# Substitutions in a nanobody against DsrE

The surface that the nanobody covers on DsrE, a sulfur reduction protein from Acholeplasmataceae, consists mainly of helices and their adjoining loops. It mixes nonpolar side chains with polar and charged ones. All structures and binding outcomes here are computer predictions, not measurements.

Target sequence: MKVLFHIDEISKWSLLSANIKNILKENPSLSVSVVANAEAVDLFATQISLEKNVTYFVCNNALTSRKIDKTKLVSNIEITPSGVYKILLLQEEGYKYIKP

Starting nanobody: QVQLQESGGGLVQAGGSLRLSCAASGSTDSINWMGWYRQAPGKEREFVAGIYSDGLTVYADSVKGRFTISRDNDTVYLQMNSLKPEDTAVYYCAAVAIDSENPDRSYKYWGQGTQVTVSS

Predicted structure:
């Protein structure tokens, strides 16, 4: 089973992290991905801790429009050209969409 | 249910310091995040700094190393050092509270804003 979390607000990071931990506690074999766009991409230019075995996609369009220096992004993320399009593609792959 | 009151804005010379405060009142028990945004004339509102209830802090790249956010109960502070003319903006406090009956839901509150002007 595959789940996709969408985050577009900085204030939701702690809730997102708790939701991921809780769902993996219920089913440790879940494939979990996160897509960040809009203001939430700012989080990835900070010293946040990423959850293990979770794939994080960060919208390049949002990084560019918000003028974020990509050399300062946290390690172990994937930059995707469009966050919205990545959400579409993941759902086509069978991911279930959750927005906290 | 939550009211936010900013204070501490003003006029300062480049290289100087200011400390902003934001006091939350009302139904504050469920506030899980507080932070600062700013808006300069002709620009979009942008994130500055935030602090979560567990003490995690996050900063915009443009202010990292110069600004420090801290929290004491329902009051959040923004210590702004080494101020630049580019920091001139209206600074807004924001808070997010989690719904106690439905924790998947949240409410966002905004202050009225406080002006910070940095002269060269």
């Amino acid at each position: 089973m595959k789940v996709l979390f969408h985050i577009d607000e900085i204030s939701k990071w702690s809730l997102l992290s708790a939701n991921i931990k809780n769902i993996l506690k219920e089913n440790p074999s879940l494939s979990v991905s996160v897509v960040a766009n809009a203001e939430a991409v700012d989080l990835f230019a900070t010293q946040i801790s990423l959850e293990k075995n979770v794939t994080y996609f960060v919208c390049n369009n949002a990084l560019t429009s918000r003028k974020i220096d990509k050399t300062k992004l946290v390690s172990n993320i994937e930059i995707t050209p469009s966050g919205v399009y990545k959400i579409l593609l993941l759902q086509e792959e069978g991911y279930k969409y959750i927005k906290p | 249910q939550v009211q936010l009151q900013e204070s501490g804005g003003g006029l300062v010379q480049a290289g100087g310091s200011l400390r902003l405060s934001c006091a939350a009142s009302g139904s504050t028990d469920s506030i899980n995040w507080m932070g600062w945004y700013r808006q300069a004339p002709g620009k979009e509102r942008e994130f500055v700094a935030g602090i979560y209830s567990d003490g995690l802090t996050v900063y915009a790249d443009s202010v990292k190393g110069r600004f420090t956010i801290s929290r004491d109960n329902d009051t959040v502070y923004l210590q702004m050092n080494s101020l630049k003319p580019e920091d001139t903006a209206v600074y807004y406090c924001a808070a997010v509270a989690i719904d106690s009956e439905n924790p998947d839901r949240s409410y966002k509150y905004w202050g009225q804003g406080t002006q910070v002007t940095v002269s060269s």

Numbering runs sequentially along each chain, without an antibody scheme. All substitutions were in the binder, and each trial was made from, and compared with, the running best. The starting design could not be placed reliably on the target, so its residues had no assignable contacts.

## Trial 1: p.Pro103Asn + p.Asp104Gly

Two neighbours in CDR3 changed, removing a rigid proline and a negative charge. This was predicted to diminish binding. The placement remained uncertain, and a floppier loop is only a possible explanation.

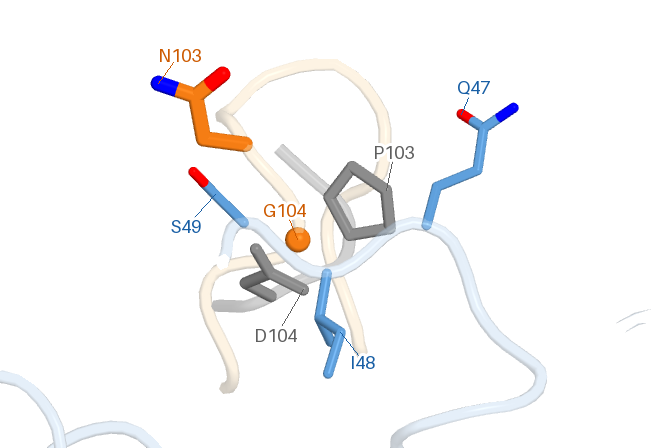
Superposed models show p.Pro103Asn + p.Asp104Gly with target Gln47, Ile48 and Ser49, with old side chains gray, new ones orange and target residues blue. Each close-up shows one of several predicted models, with close polar atoms joined by dashes; the description keeps to bonds found in a majority of the models.

## Trial 2: p.Tyr52Trp + p.Val96Thr

Tyr52 in CDR2 received a larger ring, and Val96 in CDR3 a polar side chain of similar shape. Predicted binding was essentially unchanged. A pose did emerge, with Trp52 against target Ile10, Trp13 and Leu43 and Thr96 hydrogen-bonded to target Ser11, but the pair was not kept.

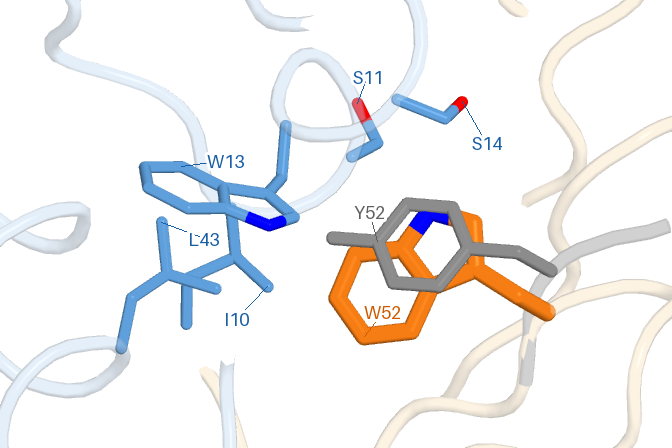
The p.Tyr52Trp site is shown with target Ile10, Trp13 and Leu43.

## Trial 3: p.Tyr52Trp + p.Tyr59Leu

The same tryptophan was combined with a leucine replacing Tyr59, also in CDR2. The combination was predicted to diminish binding. No dependable pose appeared, so Trp52 alone evidently did not guarantee one.

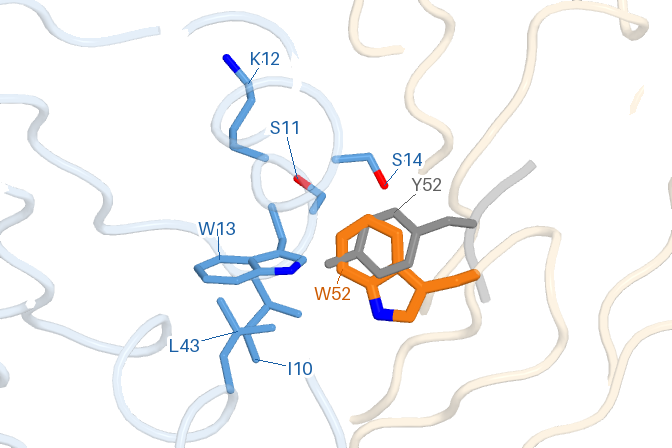
Target Ile10, Trp13 and Leu43 are drawn with p.Tyr52Trp.

## Trial 4: p.Tyr52Thr + p.Tyr59Ala + p.Pro103Tyr + p.Lys108Arg

Both CDR2 tyrosines shrank, while CDR3 gained a ring and exchanged one positive residue for another. Together, these substitutions diminished predicted binding. With the binder still unplaced, none could be singled out.

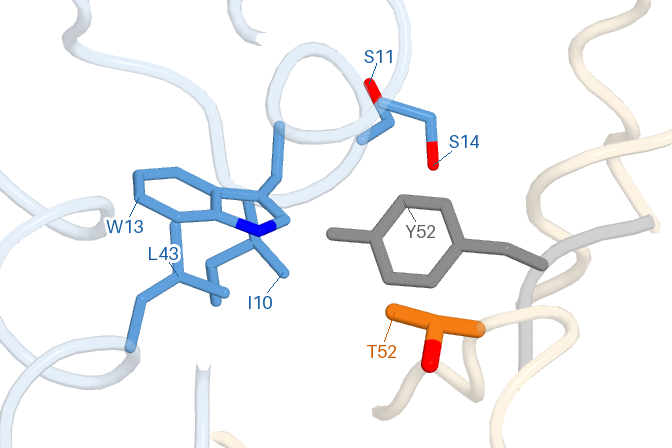
This view shows p.Tyr52Thr with target Ile10, Trp13 and Leu43.

## Trial 5: p.Asn32His + p.Asp104Asn

Asn32 in CDR1 became histidine, and Asp104 in CDR3 became its neutral amide. The model predicted diminished binding. It offered no trustworthy contacts to explain why.

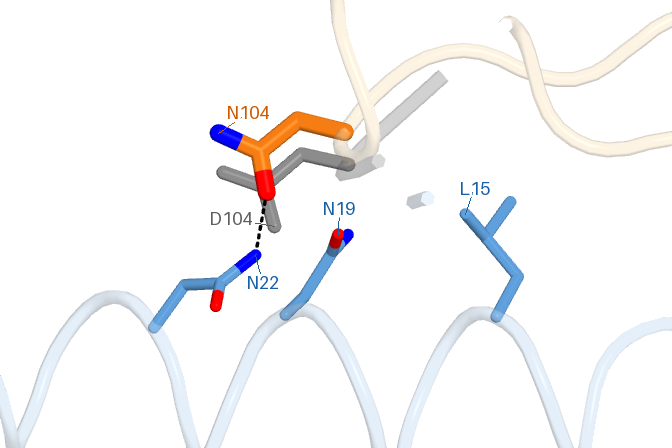
Superposed models show p.Asp104Asn with target Leu15, Asn19 and Asn22.

## Trial 6: p.Tyr52Ile + p.Leu56Met

In CDR2, Tyr52 became a branched aliphatic residue and Leu56 a more flexible one. These were predicted to leave binding about level. The pose stayed unresolved, and the starting design remained the running best.

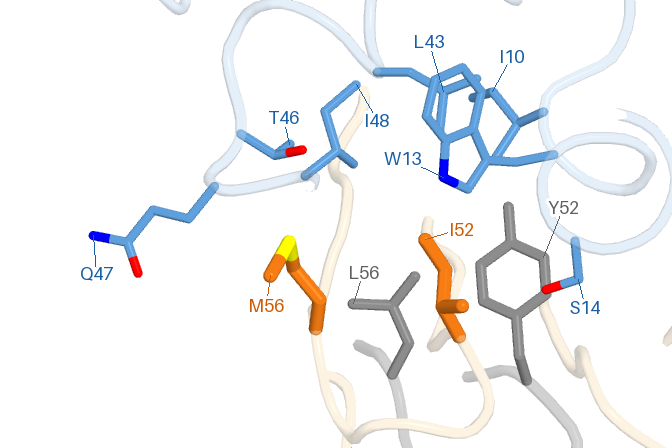
The pair p.Tyr52Ile + p.Leu56Met appears with target Trp13, Leu43, Gln47 and Ile48.

## Trial 7: p.Asn32Arg + p.Tyr52Asn + p.Tyr59Lys + p.Pro103Ser

Polar or positive side chains were introduced across all three CDRs. The set was predicted to diminish binding. Losing nonpolar surface may have mattered, but there was no credible pose against which to check this.

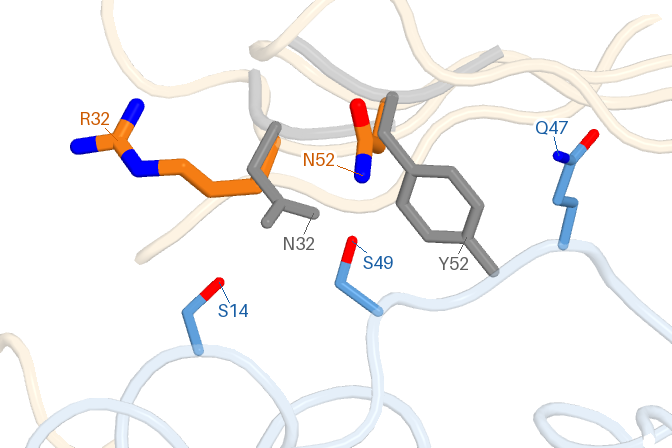
Superposed models show p.Asn32Arg + p.Tyr52Asn with target Ser14, Gln47 and Ser49.

## Trial 8: p.Trp33Tyr + p.Tyr52Leu

Trp33 in CDR1 and Tyr52 in CDR2 both became smaller. This pair was predicted to boost binding greatly and became the running best.

The binder now had a defined position. Tyr33 rested against target Ile10 and Ser11, and Leu52 against target Trp13 and Leu43. The smaller side chains may have fitted this largely nonpolar patch better, although neither was tested alone.

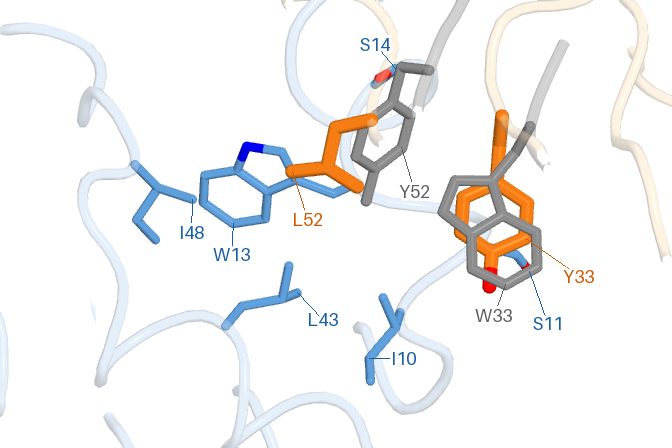
The pair p.Trp33Tyr + p.Tyr52Leu is shown with target Ile10, Ser11, Trp13 and Leu43.

## Trial 9: p.Tyr33Lys + p.Ser106Val

Tyr33 lay against target Ile10 and Ser11, while Ser106 in CDR3 grazed target Lys12 and Leu15. Replacing them was predicted to diminish binding sharply. The defined pose vanished, perhaps because a flexible, charged lysine could not supply the ring's flat packing surface, though Val106 may have contributed.

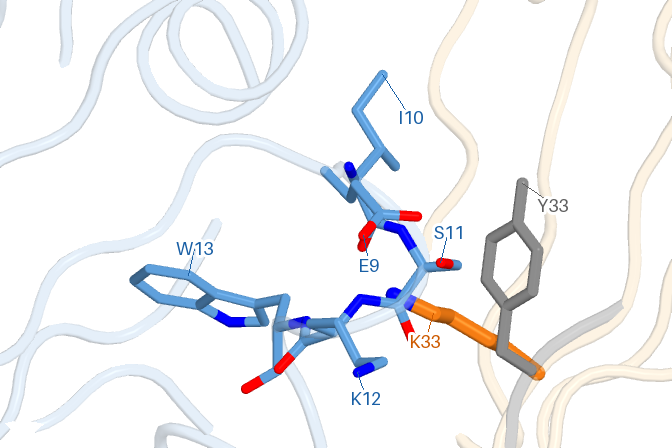
Superposed models show p.Tyr33Lys with target Ile10, Ser11 and Lys12.

## Trial 10: p.Leu56Tyr + p.Lys108Asn

Leu56 nestled against target Gln47 and Ile48, and Lys108 in CDR3 formed a salt bridge with target Glu9. The substitutions greatly diminished predicted binding. The binder could no longer be positioned reliably. Crowding by the tyrosine, loss of a charge pair, or both could have been responsible.

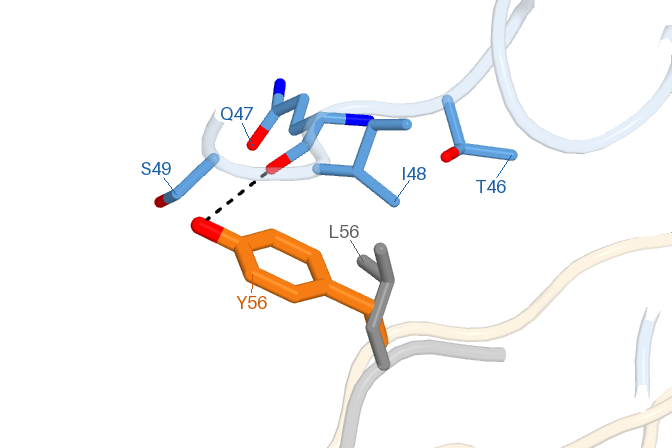
The p.Leu56Tyr site is drawn with target Thr46, Gln47 and Ile48.

## Trial 11: p.Leu52Phe + p.Arg105Glu

Leu52 contacted target Trp13 and Leu43, whereas Arg105 in CDR3 had no consistent partner. The changes were predicted to boost binding, and both entered the running best.

Phe52 reached target Ile10 as well, plausibly covering the nonpolar patch more fully, while Glu105 only brushed target Leu15. Binder Asp104 gained a backbone hydrogen bond to target Asn19 and contact with target Asn22, and binder Ile98 met target Ser14. Binder Asn32 and Ser53 loosened their hold on that serine, and Tyr33 slipped off target Ile10. Either substitution could have driven this rearrangement.

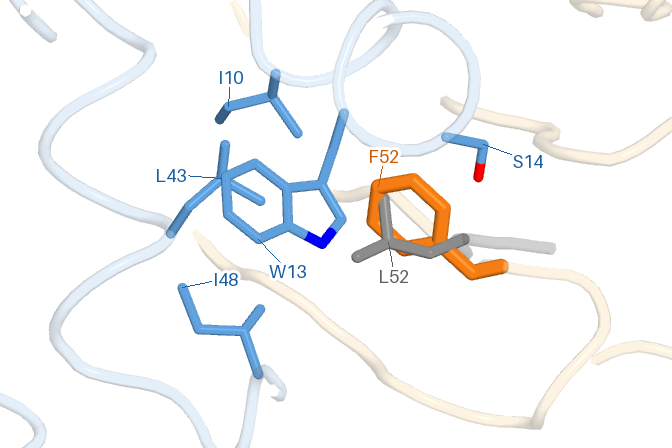
Target Ile10, Trp13 and Leu43 are shown with p.Leu52Phe.

## Trial 12: p.Asn32Asp + p.Val96Asn

Asn32 lightly touched target Ser14, as Val96 did target Ser11. Predicted binding hardly moved, and the pair was set aside.

Asp32 sat closer against target Ser14, and Asn96 skimmed target Ser11 and Lys12. Binder Tyr33 regained target Ile10, but Ile98 and Asp104 lost packing with target Ser14 and Asn22, respectively. Gains and losses may have cancelled.

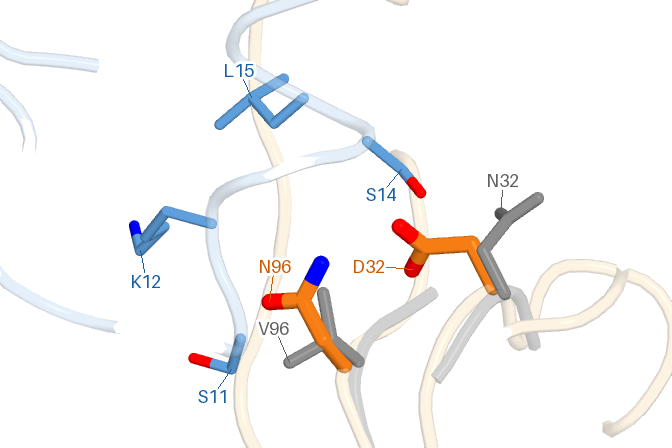
The pair p.Asn32Asp + p.Val96Asn appears with target Ser11, Lys12 and Ser14.

## Trial 13: p.Tyr33Val + p.Pro103Tyr

Tyr33 rested on target Ser11, and Pro103 lay loosely along target Leu15, Ala18, Asn19 and Asn22. Exchanging them was predicted to diminish binding substantially.

Val33 still met target Ser11, and Tyr103 made a backbone hydrogen bond to target Asn19. Binder Asp104, however, lost its backbone bond to that asparagine and its packing with target Asn22. New hydrogen bonds from binder Asn32 and Tyr37 to target Ser14 and Glu39 did not compensate. The proline may have shaped CDR3, or the missing ring at 33 may have mattered more.

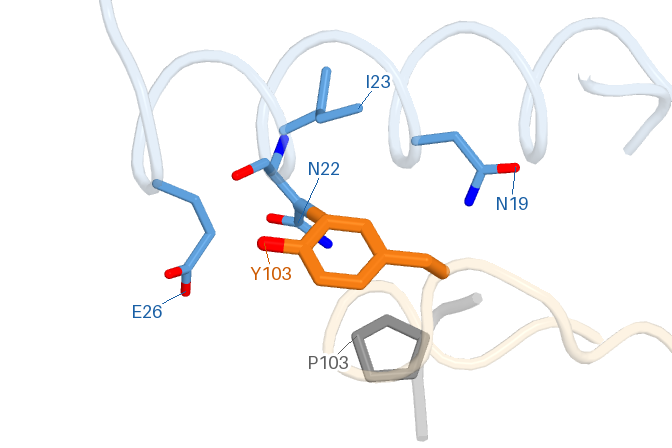
Superposed models show p.Pro103Tyr with target Asn19, Asn22 and Glu26.

## Trial 14: p.Val58Ala + p.Asp104Tyr

Val58 in CDR2 sat against target Ile10, Asp42 and Thr46, while Asp104 hydrogen-bonded to target Asn19 and Asn22. The model predicted greatly diminished binding.

Tyr104 contacted target Asn19, Asn22 and Glu26, hydrogen-bonding to the glutamate and to the backbone of target Asn22 and Ile23. Ala58 only grazed target Ile10 and Thr46. The tyrosine's many contacts may not have repaid the lost valine packing or the lost bond to target Asn19.

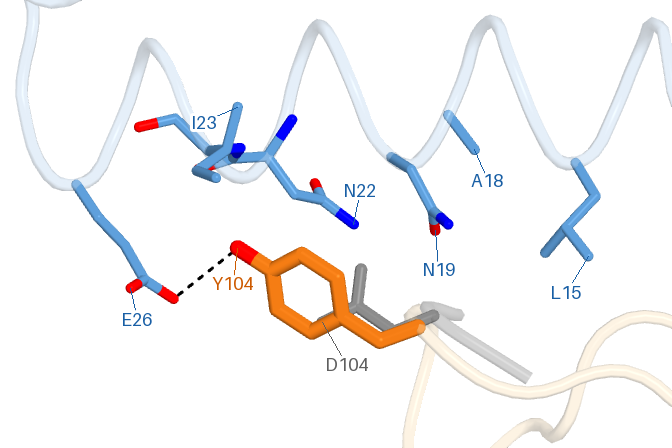
This view shows p.Asp104Tyr with target Asn19, Asn22, Ile23 and Glu26.

## Trial 15: p.Tyr59Leu + p.Lys108His

Tyr59 brushed target Asp42, and Lys108 paired with target Glu9 while hydrogen-bonding to target Ser11. Their replacement was predicted to diminish binding.

Leu59 had no lasting contact, and His108 merely leaned on target Lys12. Binder Asp104 also lost its backbone bond to target Asn19 and its packing with target Asn22. Giving up a salt bridge without forming another may have loosened CDR3.

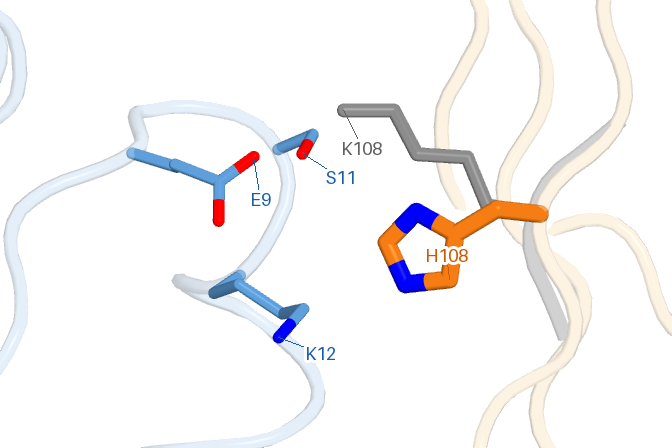
The p.Lys108His site is shown with target Glu9, Ser11 and Lys12.

## Trial 16: p.Phe52Arg + p.Thr57Ser + p.Ile98Phe + p.Lys108Asn

Phe52 covered target Ile10, Trp13 and Leu43, and its CDR2 neighbour Thr57 grazed target Thr46. In CDR3, Ile98 met target Ser14, and Lys108 engaged target Glu9 and Ser11. The four substitutions were predicted to diminish binding severely.

No reliable pose survived. A charged arginine on the nonpolar patch was a likely cause, but Asn108 had also been present when the pose was lost in trial 10.

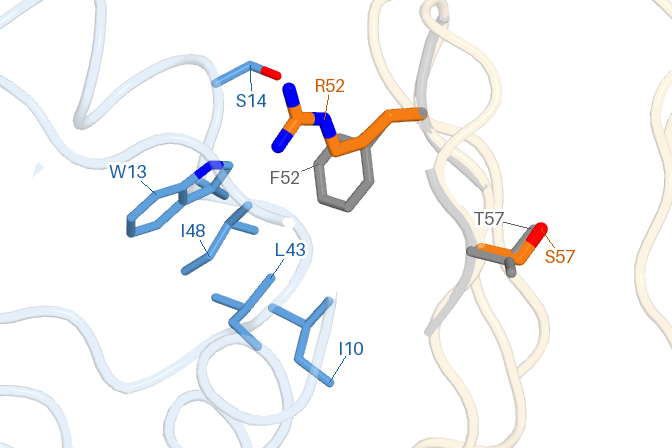
Superposed models show p.Phe52Arg + p.Thr57Ser with target Ile10, Trp13 and Leu43.

## Trial 17: p.Ser30Gly + p.Asn32Asp + p.Val96Asn + p.Lys108Asp

Ser30 in CDR1 had no regular partner, Asn32 and Val96 lightly touched target Ser14 and Ser11, and Lys108 bonded to target Glu9 and Ser11. This set was predicted to boost binding and became the running best.

Asp108 formed a salt bridge with target Lys12, despite lying near the like-charged target Glu9. Asp32 hydrogen-bonded to target Ser14, Asn96 skimmed target Ser11 and Lys12, and Gly30 made no stable contact. Binder Tyr33 regained target Ile10, while Ile98 left target Ser14. Because Asp32 and Asn96 together had been neutral in trial 12, the new salt bridge was a plausible source of the gain, although an indirect effect of Gly30 could not be excluded.

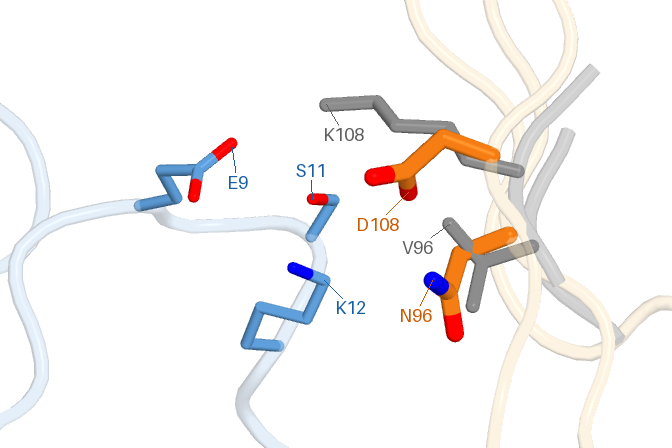
The pair p.Val96Asn + p.Lys108Asp is drawn with target Glu9, Ser11 and Lys12.

## The resulting design

The best design overall came from trial 17 and also carried Tyr33 from trial 8 and Phe52 and Glu105 from trial 11. Its interface was modelled with confidence, and its predicted binding was far stronger than that of the start.

Final nanobody: QVQLQESGGGLVQAGGSLRLSCAASGSTDGIDYMGWYRQAPGKEREFVAGIFSDGLTVYADSVKGRFTISRDNDTVYLQMNSLKPEDTAVYYCAANAIDSENPDESYDYWGQGTQVTVSS

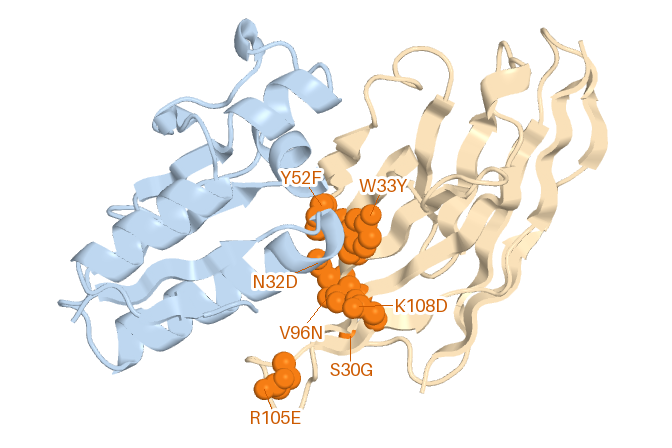
The final complex shows the target in pale blue and the binder in pale orange, with side chains that differ from the start as orange spheres.

## What this target wants from a binder

The predictions favor nonpolar cover for target Ile10, Trp13 and Leu43. Binder Phe52 spanned this patch, while Tyr33, Val58 and framework Phe47 converged on Ile10. Around it, binder Leu56 met target Gln47 and Ile48, Ile98 and Ser106 met target Leu15, and framework Asp61 met target Lys67.

At the polar margins, the models favor short side chains with specific partners: binder Asp32 for target Ser14, Asp104 for target Asn19 and Asn22, and Asp108 for target Lys12. Position 108 also served as a lysine facing target Glu9, whereas designs with asparagine or histidine there fared worse.

The predictions discourage positive charge at binder positions 33 and 52, smaller side chains than Tyr33 and Val58, tyrosine at 56 or 104, and replacement of Pro103 or Tyr59. These cautions remain tentative, because every substitution was made alongside others.